Substitutions in an antibody Fv against the ribonuclease P protein component

The binder, an antibody Fv, covered the C-terminal helix of the target, the short tail after it and a neighbouring patch of strands and loops. The target was the ribonuclease P protein component from Candidatus Uhrbacteria, or possibly one domain of it. All structures and binding effects described here were computed, and none was measured.

Target sequence: MLTRPHRLTATKDIEKVWKRGHYFSTPVFGLKILRTGAPVSRFAVVAGLQVHKRAVKRNLAKRRIREALRKHIMSIAPGFDSVITARAPIVGKSYAEIEETLVWALHKVGLLI

Starting Fv: VH: QVQLVQSGAEVKKPGESVKVSCKASGYTEFSHNIHWVRQAPGQGLEWMGWINVNFEKPQYNEKFKGRVTITADKSTSTAYMELSSLRSEDTAVYYCARDWFWDEYWGQGTTVTVSS VL: DIQMTQSPSSLSASVGDRVTITCKASQNTYKFLAWYQQKPGKAPKLLISSAYGLESGVPSRFSGSGSGTDFTLTISSLQPEDFATYFCQQDRKFTRTFGQGTKVEIK

The predicted pose of the binder on its target:
Amino acid sequence: MLTRPHRLTATKDIEKVWKRGHYFSTPVFGLKILRTGAPVSRFAVVAGLQVHKRAVKRNLAKRRIREALRKHIMSIAPGFDSVITARAPIVGKSYAEIEETLVWALHKVGLLI
Amino acid sequence: QVQLVQSGAEVKKPGESVKVSCKASGYTEFSHNIHWVRQAPGQGLEWMGWINVNFEKPQYNEKFKGRVTITADKSTSTAYMELSSLRSEDTAVYYCARDWFWDEYWGQGTTVTVSS
Amino acid sequence: DIQMTQSPSSLSASVGDRVTITCKASQNTYKFLAWYQQKPGKAPKLLISSAYGLESGVPSRFSGSGSGTDFTLTISSLQPEDFATYFCQQDRKFTRTFGQGTKVEIK
């Protein structure tokens, strides 16, 4: 579970990320990133019906992405708001592959310390 | 458009050091990583390490541990690679390369010749 | 370290030929594999990232496939500008390891 300072929750802030953020996709999720300059980085994780029709599967995908973020949060650069959108292929992947894909993506976009 | 411009060719003697610079031109709102890759004549590509320019934190290929120092100056968006205790087998073209999301940009290469 | 082994080391081909280059990793790389083209005297050029992702401006005759440890670069119909050396590269865990290269020469 992400700690409260790292949760992106306000609808207005999420909409800014969607409208103005820079997009980076992987096979298992997309990452939309907006520089804010704030002292901490915040994340929202979403999984729509396109991921899976069953809520249990969607919730599992979200929990795994959040756990990977929590595990690596001290290695993530401050000053960004991000929305991570799960994609359908995530349902068949192990936690290890999801975690490594997240860390790889963060490195590629320059957010990994 | 981001460009990477490297310092000019170097001729060195065994036991000396060389420091190659790599300046990223063009403003970006994101931090970026600079990788260093070398290629000896007629040989393949060899990764030396990387640095995040804004956080100035390097990681090295173990092969070069103790001989390579990768640094950065975030105020000038410049990365540096210094290789010490040069040997003739360090003769190569040294490249810097920058990750930018899906894109990757390469410097023009810096020829380092180590000869007695 | 994850070692990358390319096959073949070199090949001779004619314009119009279908060319296939393989790359095998010593450990699972998931999809964190790239393909590069290099011409003499030039820096390498990224062709494919994430095993399948064709870079902007790269002709559709180039394609990549595979995951895990076994990957393939295919040129469906070789053109004169495709004679070059090709490298695979993994970047799992922020280290980069290149294959030894495959030189594609005019027959």

Numbering is sequential along each chain and follows no antibody scheme. Binder residues carry VH or VL, and bare residue numbers belong to the target. Each mutant was made from and compared with the parent, the best design up to that point.

In the starting model, VL Y30, VL F32 and VL F94 lay along the helix, between E97 and H107. VH D99 and VL D91 formed salt bridges with K108, and VL R92 formed one with E100. VH F30, VH F101 and VH W102 covered the strands around H22 and F24, while VH F55 and VH K57 met I113 in the tail.

VH D99Y gave a large predicted loss. The aspartate, in CDR-H3, had lain against K108 and paired with its charge, and the mutant could not be placed on the target with confidence. Tyrosine removes the charge and adds a bulky ring, and either could have been responsible.

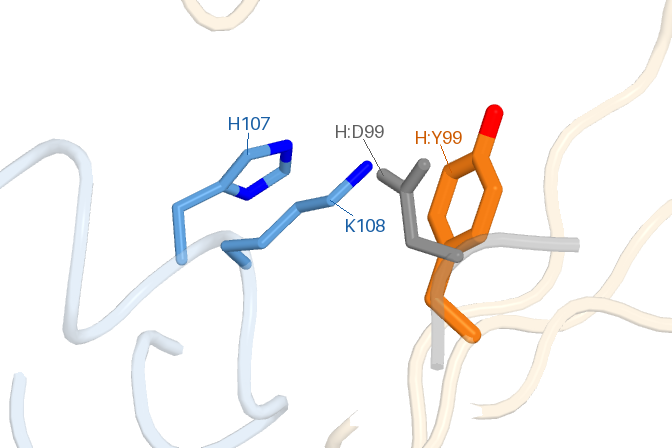
VH D99Y near target H107 and K108, with the old side chain gray, the new one orange and target residues blue, as in all the close-ups. Here and below, any dashes link polar atoms that lie close in one sampled model; a bond that most other predictions lack is treated as absent in the text.

With VL F32Y, predicted binding was weaker. The CDR-L1 phenylalanine had rested on E100, T101 and W104. Tyrosine kept W104 and hydrogen bonded to T101 but gave up E100, and the contacts of VL K31 with P27 and of VH W102 with S25 also went. The new hydrogen bond apparently did not pay for fitting a longer, more polar side chain against the helix.

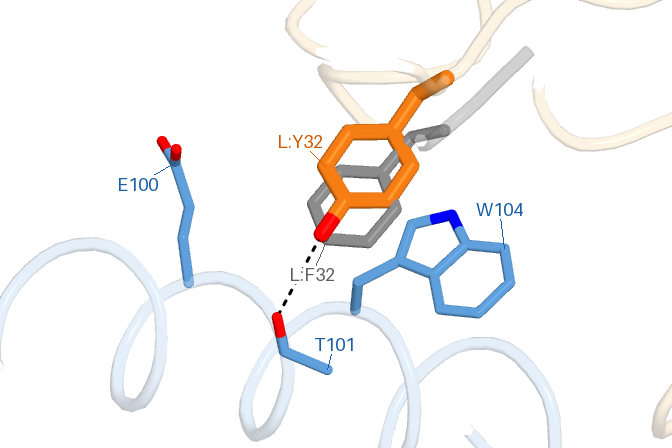
VL F32Y with target E100, T101 and W104.

VL A51F came out ahead in the prediction and became the parent. Alanine at this CDR-L2 position had made no consistent contact, whereas phenylalanine reached P27 and W104. VH W102, VL D91 and VL F94 also settled against W104, although a few contacts were lost, including that of VH F101 with I33. Proline and tryptophan both offer good surfaces for an aromatic ring, and covering them probably explained the gain.

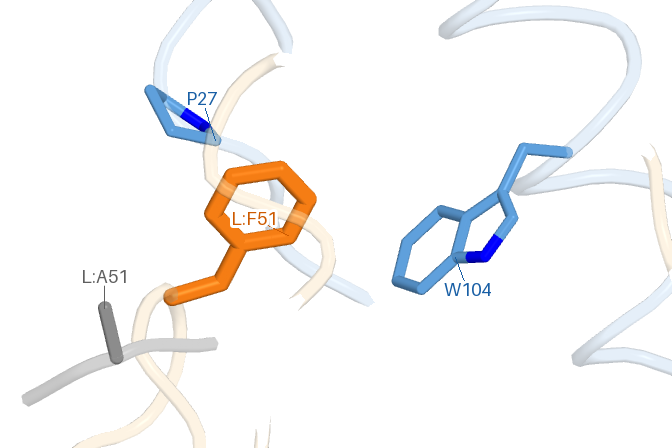
VL A51F with target P27 and W104, the old binder overlaid on the new pose.

Predicted affinity decreased with VH K57R/W102Y. In CDR-H2, the lysine's contact with I113 gave way to a hydrogen bond from arginine to the G110 backbone. In CDR-H3, the tryptophan had touched F24 and W104, but tyrosine found no lasting partner. The binder shifted, making new hydrogen bonds to the K108 and V109 backbone while VH F30 left H22 and F80. This mutant alone could not separate the two substitutions.

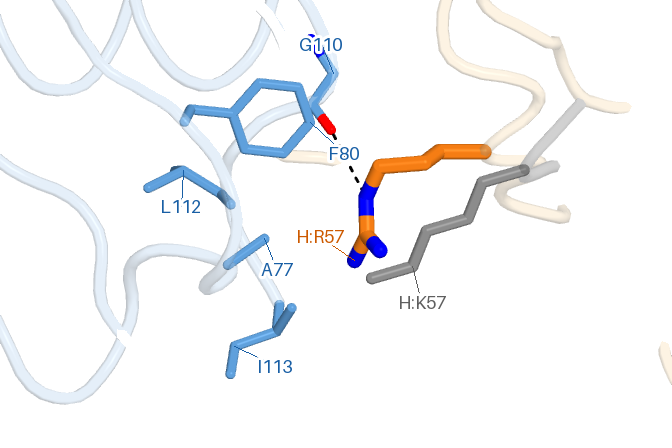
VH K57R with target A77, F80, G110, L112 and I113, the old binder overlaid on the new pose.

VH W102Y by itself left predicted binding essentially unchanged, and the parent was kept. Tyrosine stayed on F24 and exchanged the W104 contact for a hydrogen bond to the S25 backbone, seemingly an even trade. The preceding loss therefore pointed to VH K57R, alone or in combination.

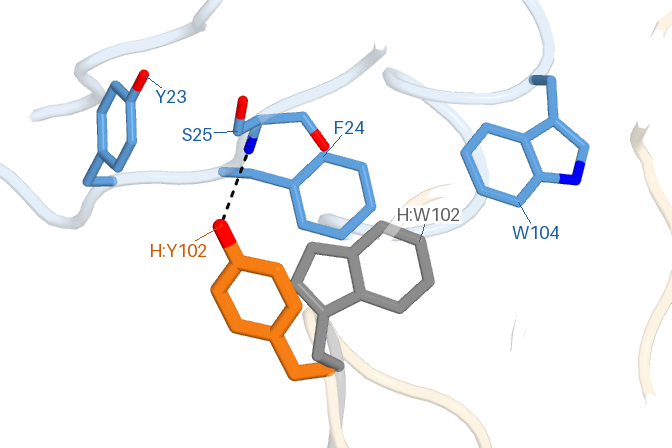
VH W102Y with target Y23, F24, S25 and W104.

For VH S31F, the prediction was about level with the parent, and the substitution was not retained. The CDR-H1 serine had hydrogen bonded to the G110 backbone, while phenylalanine lay against A77 and G110. The added nonpolar contact may have just offset the lost bond.

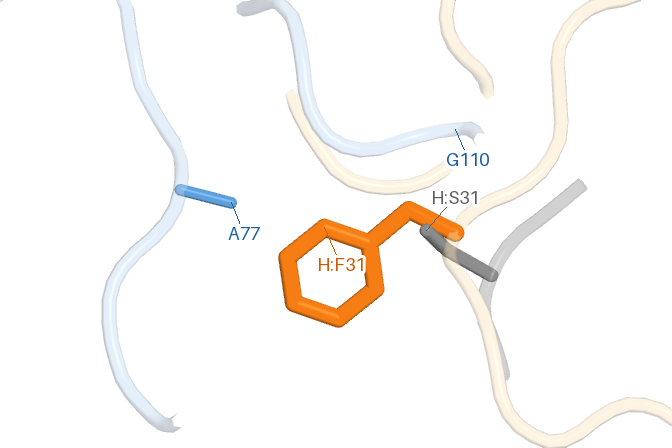
VH S31F with target A77 and G110.

VH N33Y/N52F came out far behind in the prediction. VH N33, in CDR-H1, had touched H107 and hydrogen bonded to its backbone, and VH N52, in CDR-H2, had only grazed G110. No reliable complex emerged for the mutant. Two large rings may have crowded the end of the helix, but their separate effects were not resolved.

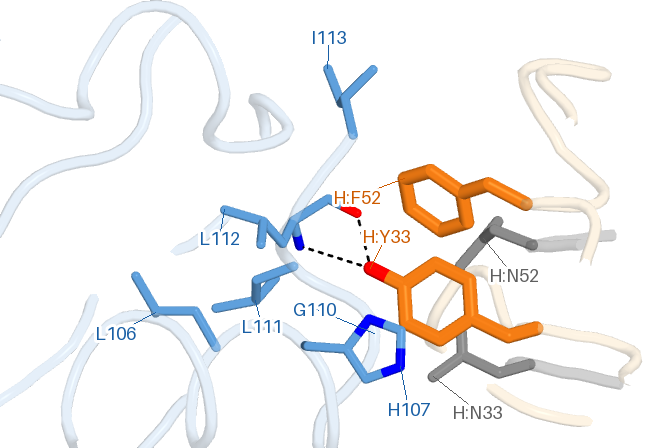
VH N33Y/N52F with target L106, H107, G110, L111, L112 and I113.

VH S31F/W102Y improved predicted binding, and both substitutions were carried forward. VH F31 gave up the serine's bond to G110 and now lay on A77 and F80. VH Y102 again kept F24 and bonded to the S25 backbone in place of touching W104. Elsewhere, VH N52 gained a hydrogen bond to the L112 backbone and VL F51 reached T101. Neither substitution had helped alone, so the gain belonged to the pair, perhaps through a small adjustment in fit.

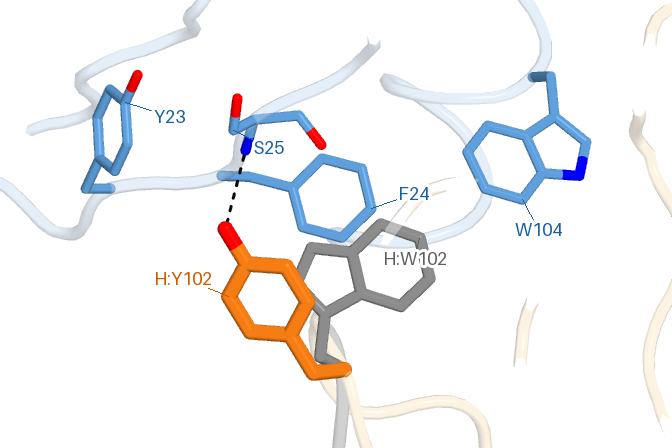
VH W102Y with target Y23, F24, S25 and W104.

With VH N52F alone, predicted binding was much weaker. The substitution removed the amide that bonded to the L112 backbone, and the model gave no dependable binding position. A phenyl ring cannot make that bond and may have been too large for the space beside the tail.

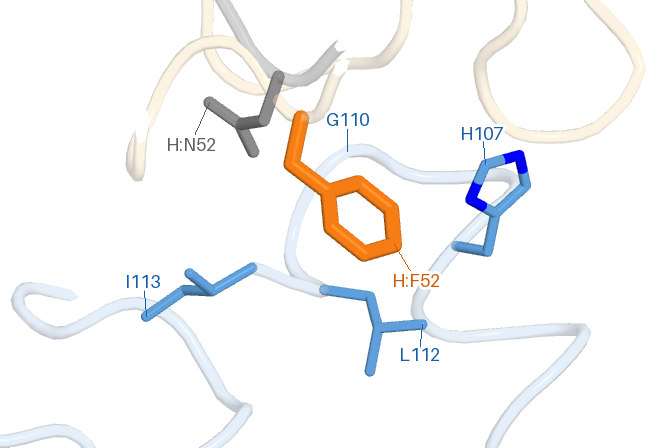
VH N52F overlaid on the parent's pose, with target H107, G110, L112 and I113.

VL F32L produced a predicted gain and became the parent. Leucine kept the phenylalanine's contacts with T101 and W104 but not with E100. Further off, VH H35 met H107, VH W50 met L112 and VH N52 met I113. Taken with the earlier tyrosine result, this suggested that a compact nonpolar side chain let the Fv sit better on the helix, though the two were tried in different parents.

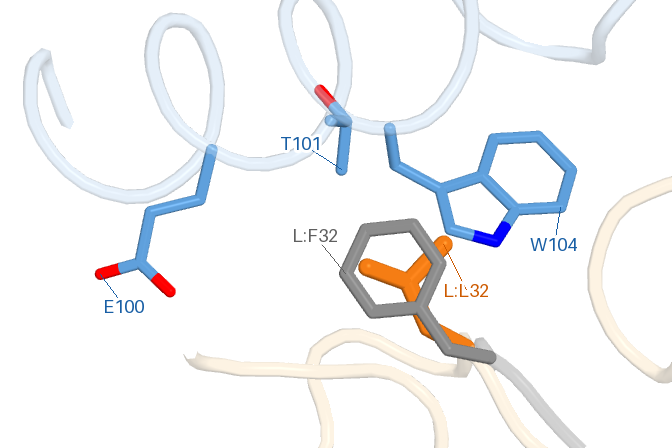
VL F32L with target E100, T101 and W104.

Predicted affinity increased with VL K93R, which was retained. The CDR-L3 lysine had only brushed E100, whereas arginine lay against it and formed salt bridges with both E99 and E100. VL L32 also reached E100 and VL S50 reached W104, while a few other contacts lapsed. Since the charge was the same, the benefit probably came from the reach and breadth of the guanidinium group, which can span adjacent carboxylates.

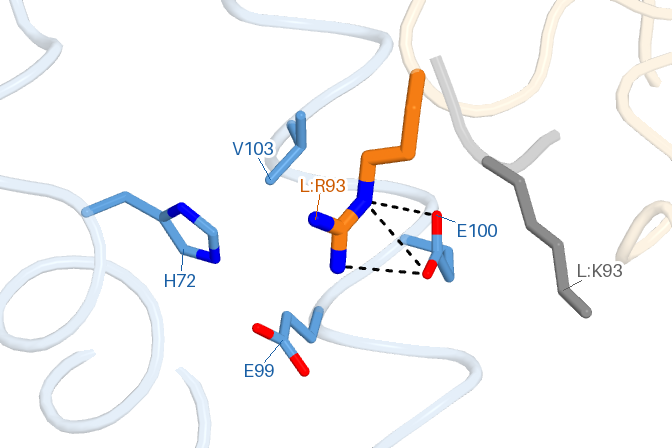
VL K93R with target H72, E99, E100 and V103.

VH N52F/D99E greatly reduced predicted binding. In the parent, VH N52 bonded to the L112 backbone and touched I113, and VH D99 had a hydrogen bond to H107 as well as its K108 salt bridge. The mutant's placement was uncertain. Glutamate keeps the charge on a longer arm, but it could not be judged here, because VH N52F had been very costly by itself.

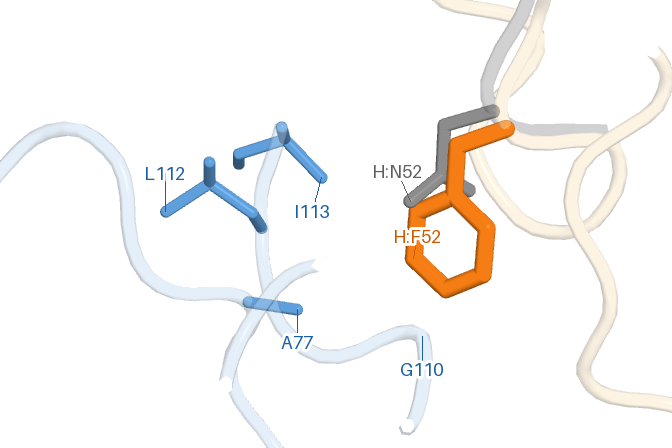
VH N52F overlaid on the parent's pose, with target A77, G110, L112 and I113.

A large predicted loss followed from VH N52F/R96Y, in which the R96Y substitution was in VL. VL R96, in CDR-L3, had sat close to the like charge of K108, so a neutral tyrosine might have relieved repulsion. However, the asparagine's hold on the tail was removed too, and no trustworthy pose was obtained. Any effect of the tyrosine was hidden.

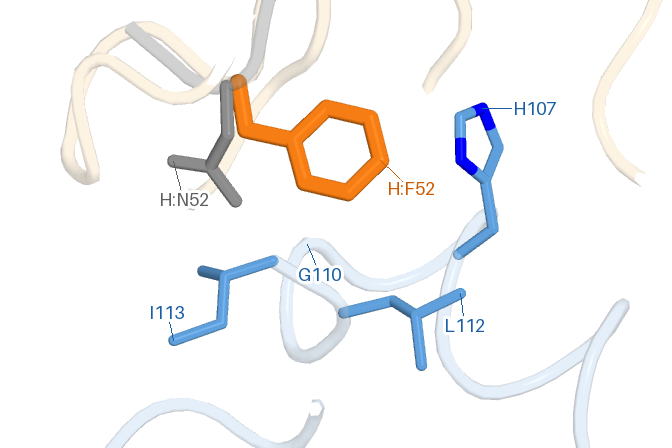
VH N52F overlaid on the parent's pose, with target H107, G110, L112 and I113.

VH W50Q/VL D91R finished far behind the parent in the prediction. The CDR-H2 tryptophan had covered H107, and the CDR-L3 aspartate had touched and hydrogen bonded to W104. The mutant had no well-defined place on the target. Glutamine offers less surface to H107, and arginine would bring more positive charge near K108, but neither was tested alone.

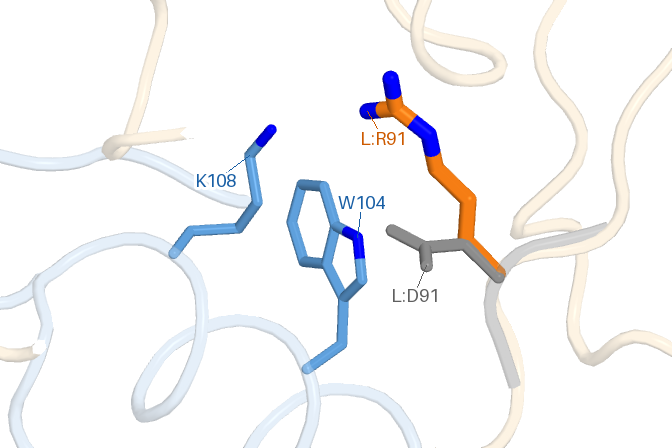
VL D91R overlaid on the parent's pose, with target W104 and K108.

VH N52F, made singly in the current parent, again gave a large drop in predicted affinity. The asparagine had engaged L112 and I113, and without it the complex could not be modelled with confidence. The substitutions adopted since the earlier attempt had not made the ring any more acceptable.

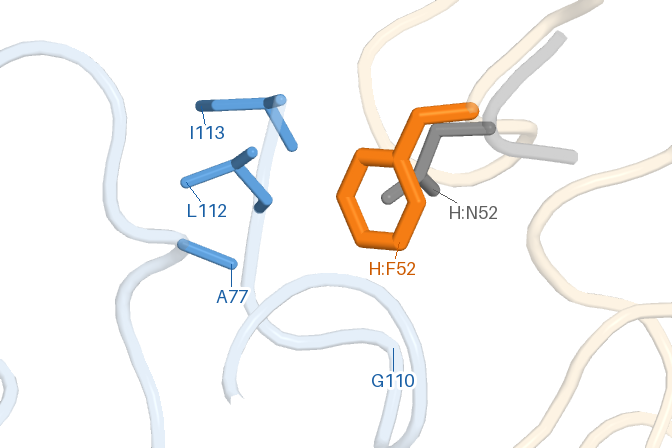
VH N52F overlaid on the parent's pose, with target A77, G110, L112 and I113.

For VL F94P, predicted binding was far weaker. The CDR-L3 phenylalanine had covered V103 and L112, and proline kept no stable contact. The binder moved, bringing VH F31 onto H22, F24 and I33, while VH N33 and VH H35 lost contacts with H107. Removal of a hydrophobic anchor was a likely cause, though proline may also have reshaped the loop.

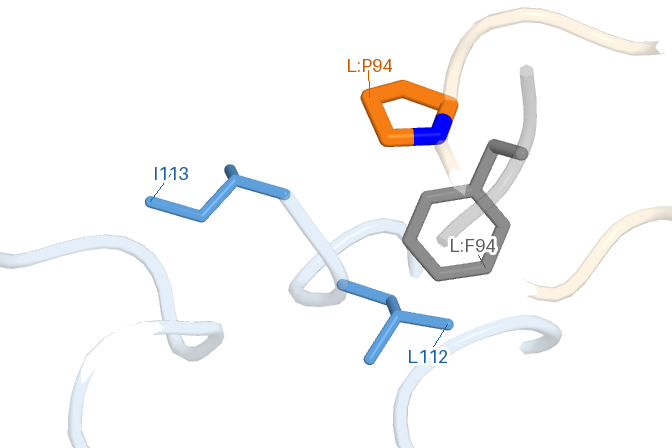
VL F94P with target L112 and I113, the old binder overlaid on the new pose.

VH N52P resulted in a large predicted loss. The asparagine's L112 hydrogen bond and I113 contact were not replaced by any credible binding arrangement. Proline is small, so bulk could not explain every result at this position. Like phenylalanine, it lacks the side-chain amide, and it may also have strained CDR-H2.

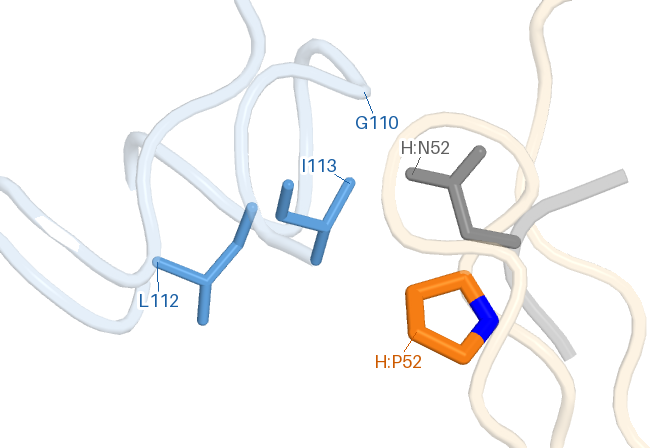
VH N52P overlaid on the parent's pose, with target G110, L112 and I113.

The best design overall carried VH S31F/W102Y and VL F32L/A51F/K93R. Its predicted binding was much stronger than that of the starting Fv, and its interface was modelled with confidence.

Final Fv: VH: QVQLVQSGAEVKKPGESVKVSCKASGYTEFFHNIHWVRQAPGQGLEWMGWINVNFEKPQYNEKFKGRVTITADKSTSTAYMELSSLRSEDTAVYYCARDWFYDEYWGQGTTVTVSS VL: DIQMTQSPSSLSASVGDRVTITCKASQNTYKLLAWYQQKPGKAPKLLISSFYGLESGVPSRFSGSGSGTDFTLTISSLQPEDFATYFCQQDRRFTRTFGQGTKVEIK

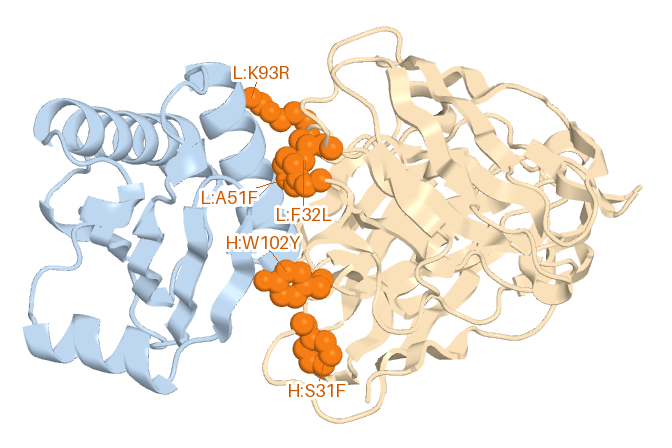
The whole final complex, with the target pale blue, the binder pale orange and side chains that differ from the start shown as orange spheres.

On the target's helix, the predictions favored nonpolar cover for W104, from a compact leucine at VL 32 and a phenylalanine at VL 51 that also reached P27. They favored arginine at VL 93, beside VL R92, for the acidic pair E99 and E100, and phenylalanine at VL 94 for V103 and L112. At the helix end and tail, the preferred design kept aspartate at VH 99 for H107 and K108, and asparagine at VH 52 for the L112 backbone. VH N33, VH W50 and VL D91 also held the helix, but were only ever changed in pairs with other residues.

The strands around H22 and F24 were met by the aromatic VH F30, VH F101 and VH Y102. That tyrosine was favored only together with VH F31, which had no steady contact in the final model. The predictions argued against phenylalanine or proline at VH 52, tyrosine at VH 99 or VL 32, proline at VL 94 and, less certainly, arginine at VH 57. Overall, they favored extending lightly engaged positions toward nearby nonpolar or acidic surface while preserving the small polar residues at the end of the helix.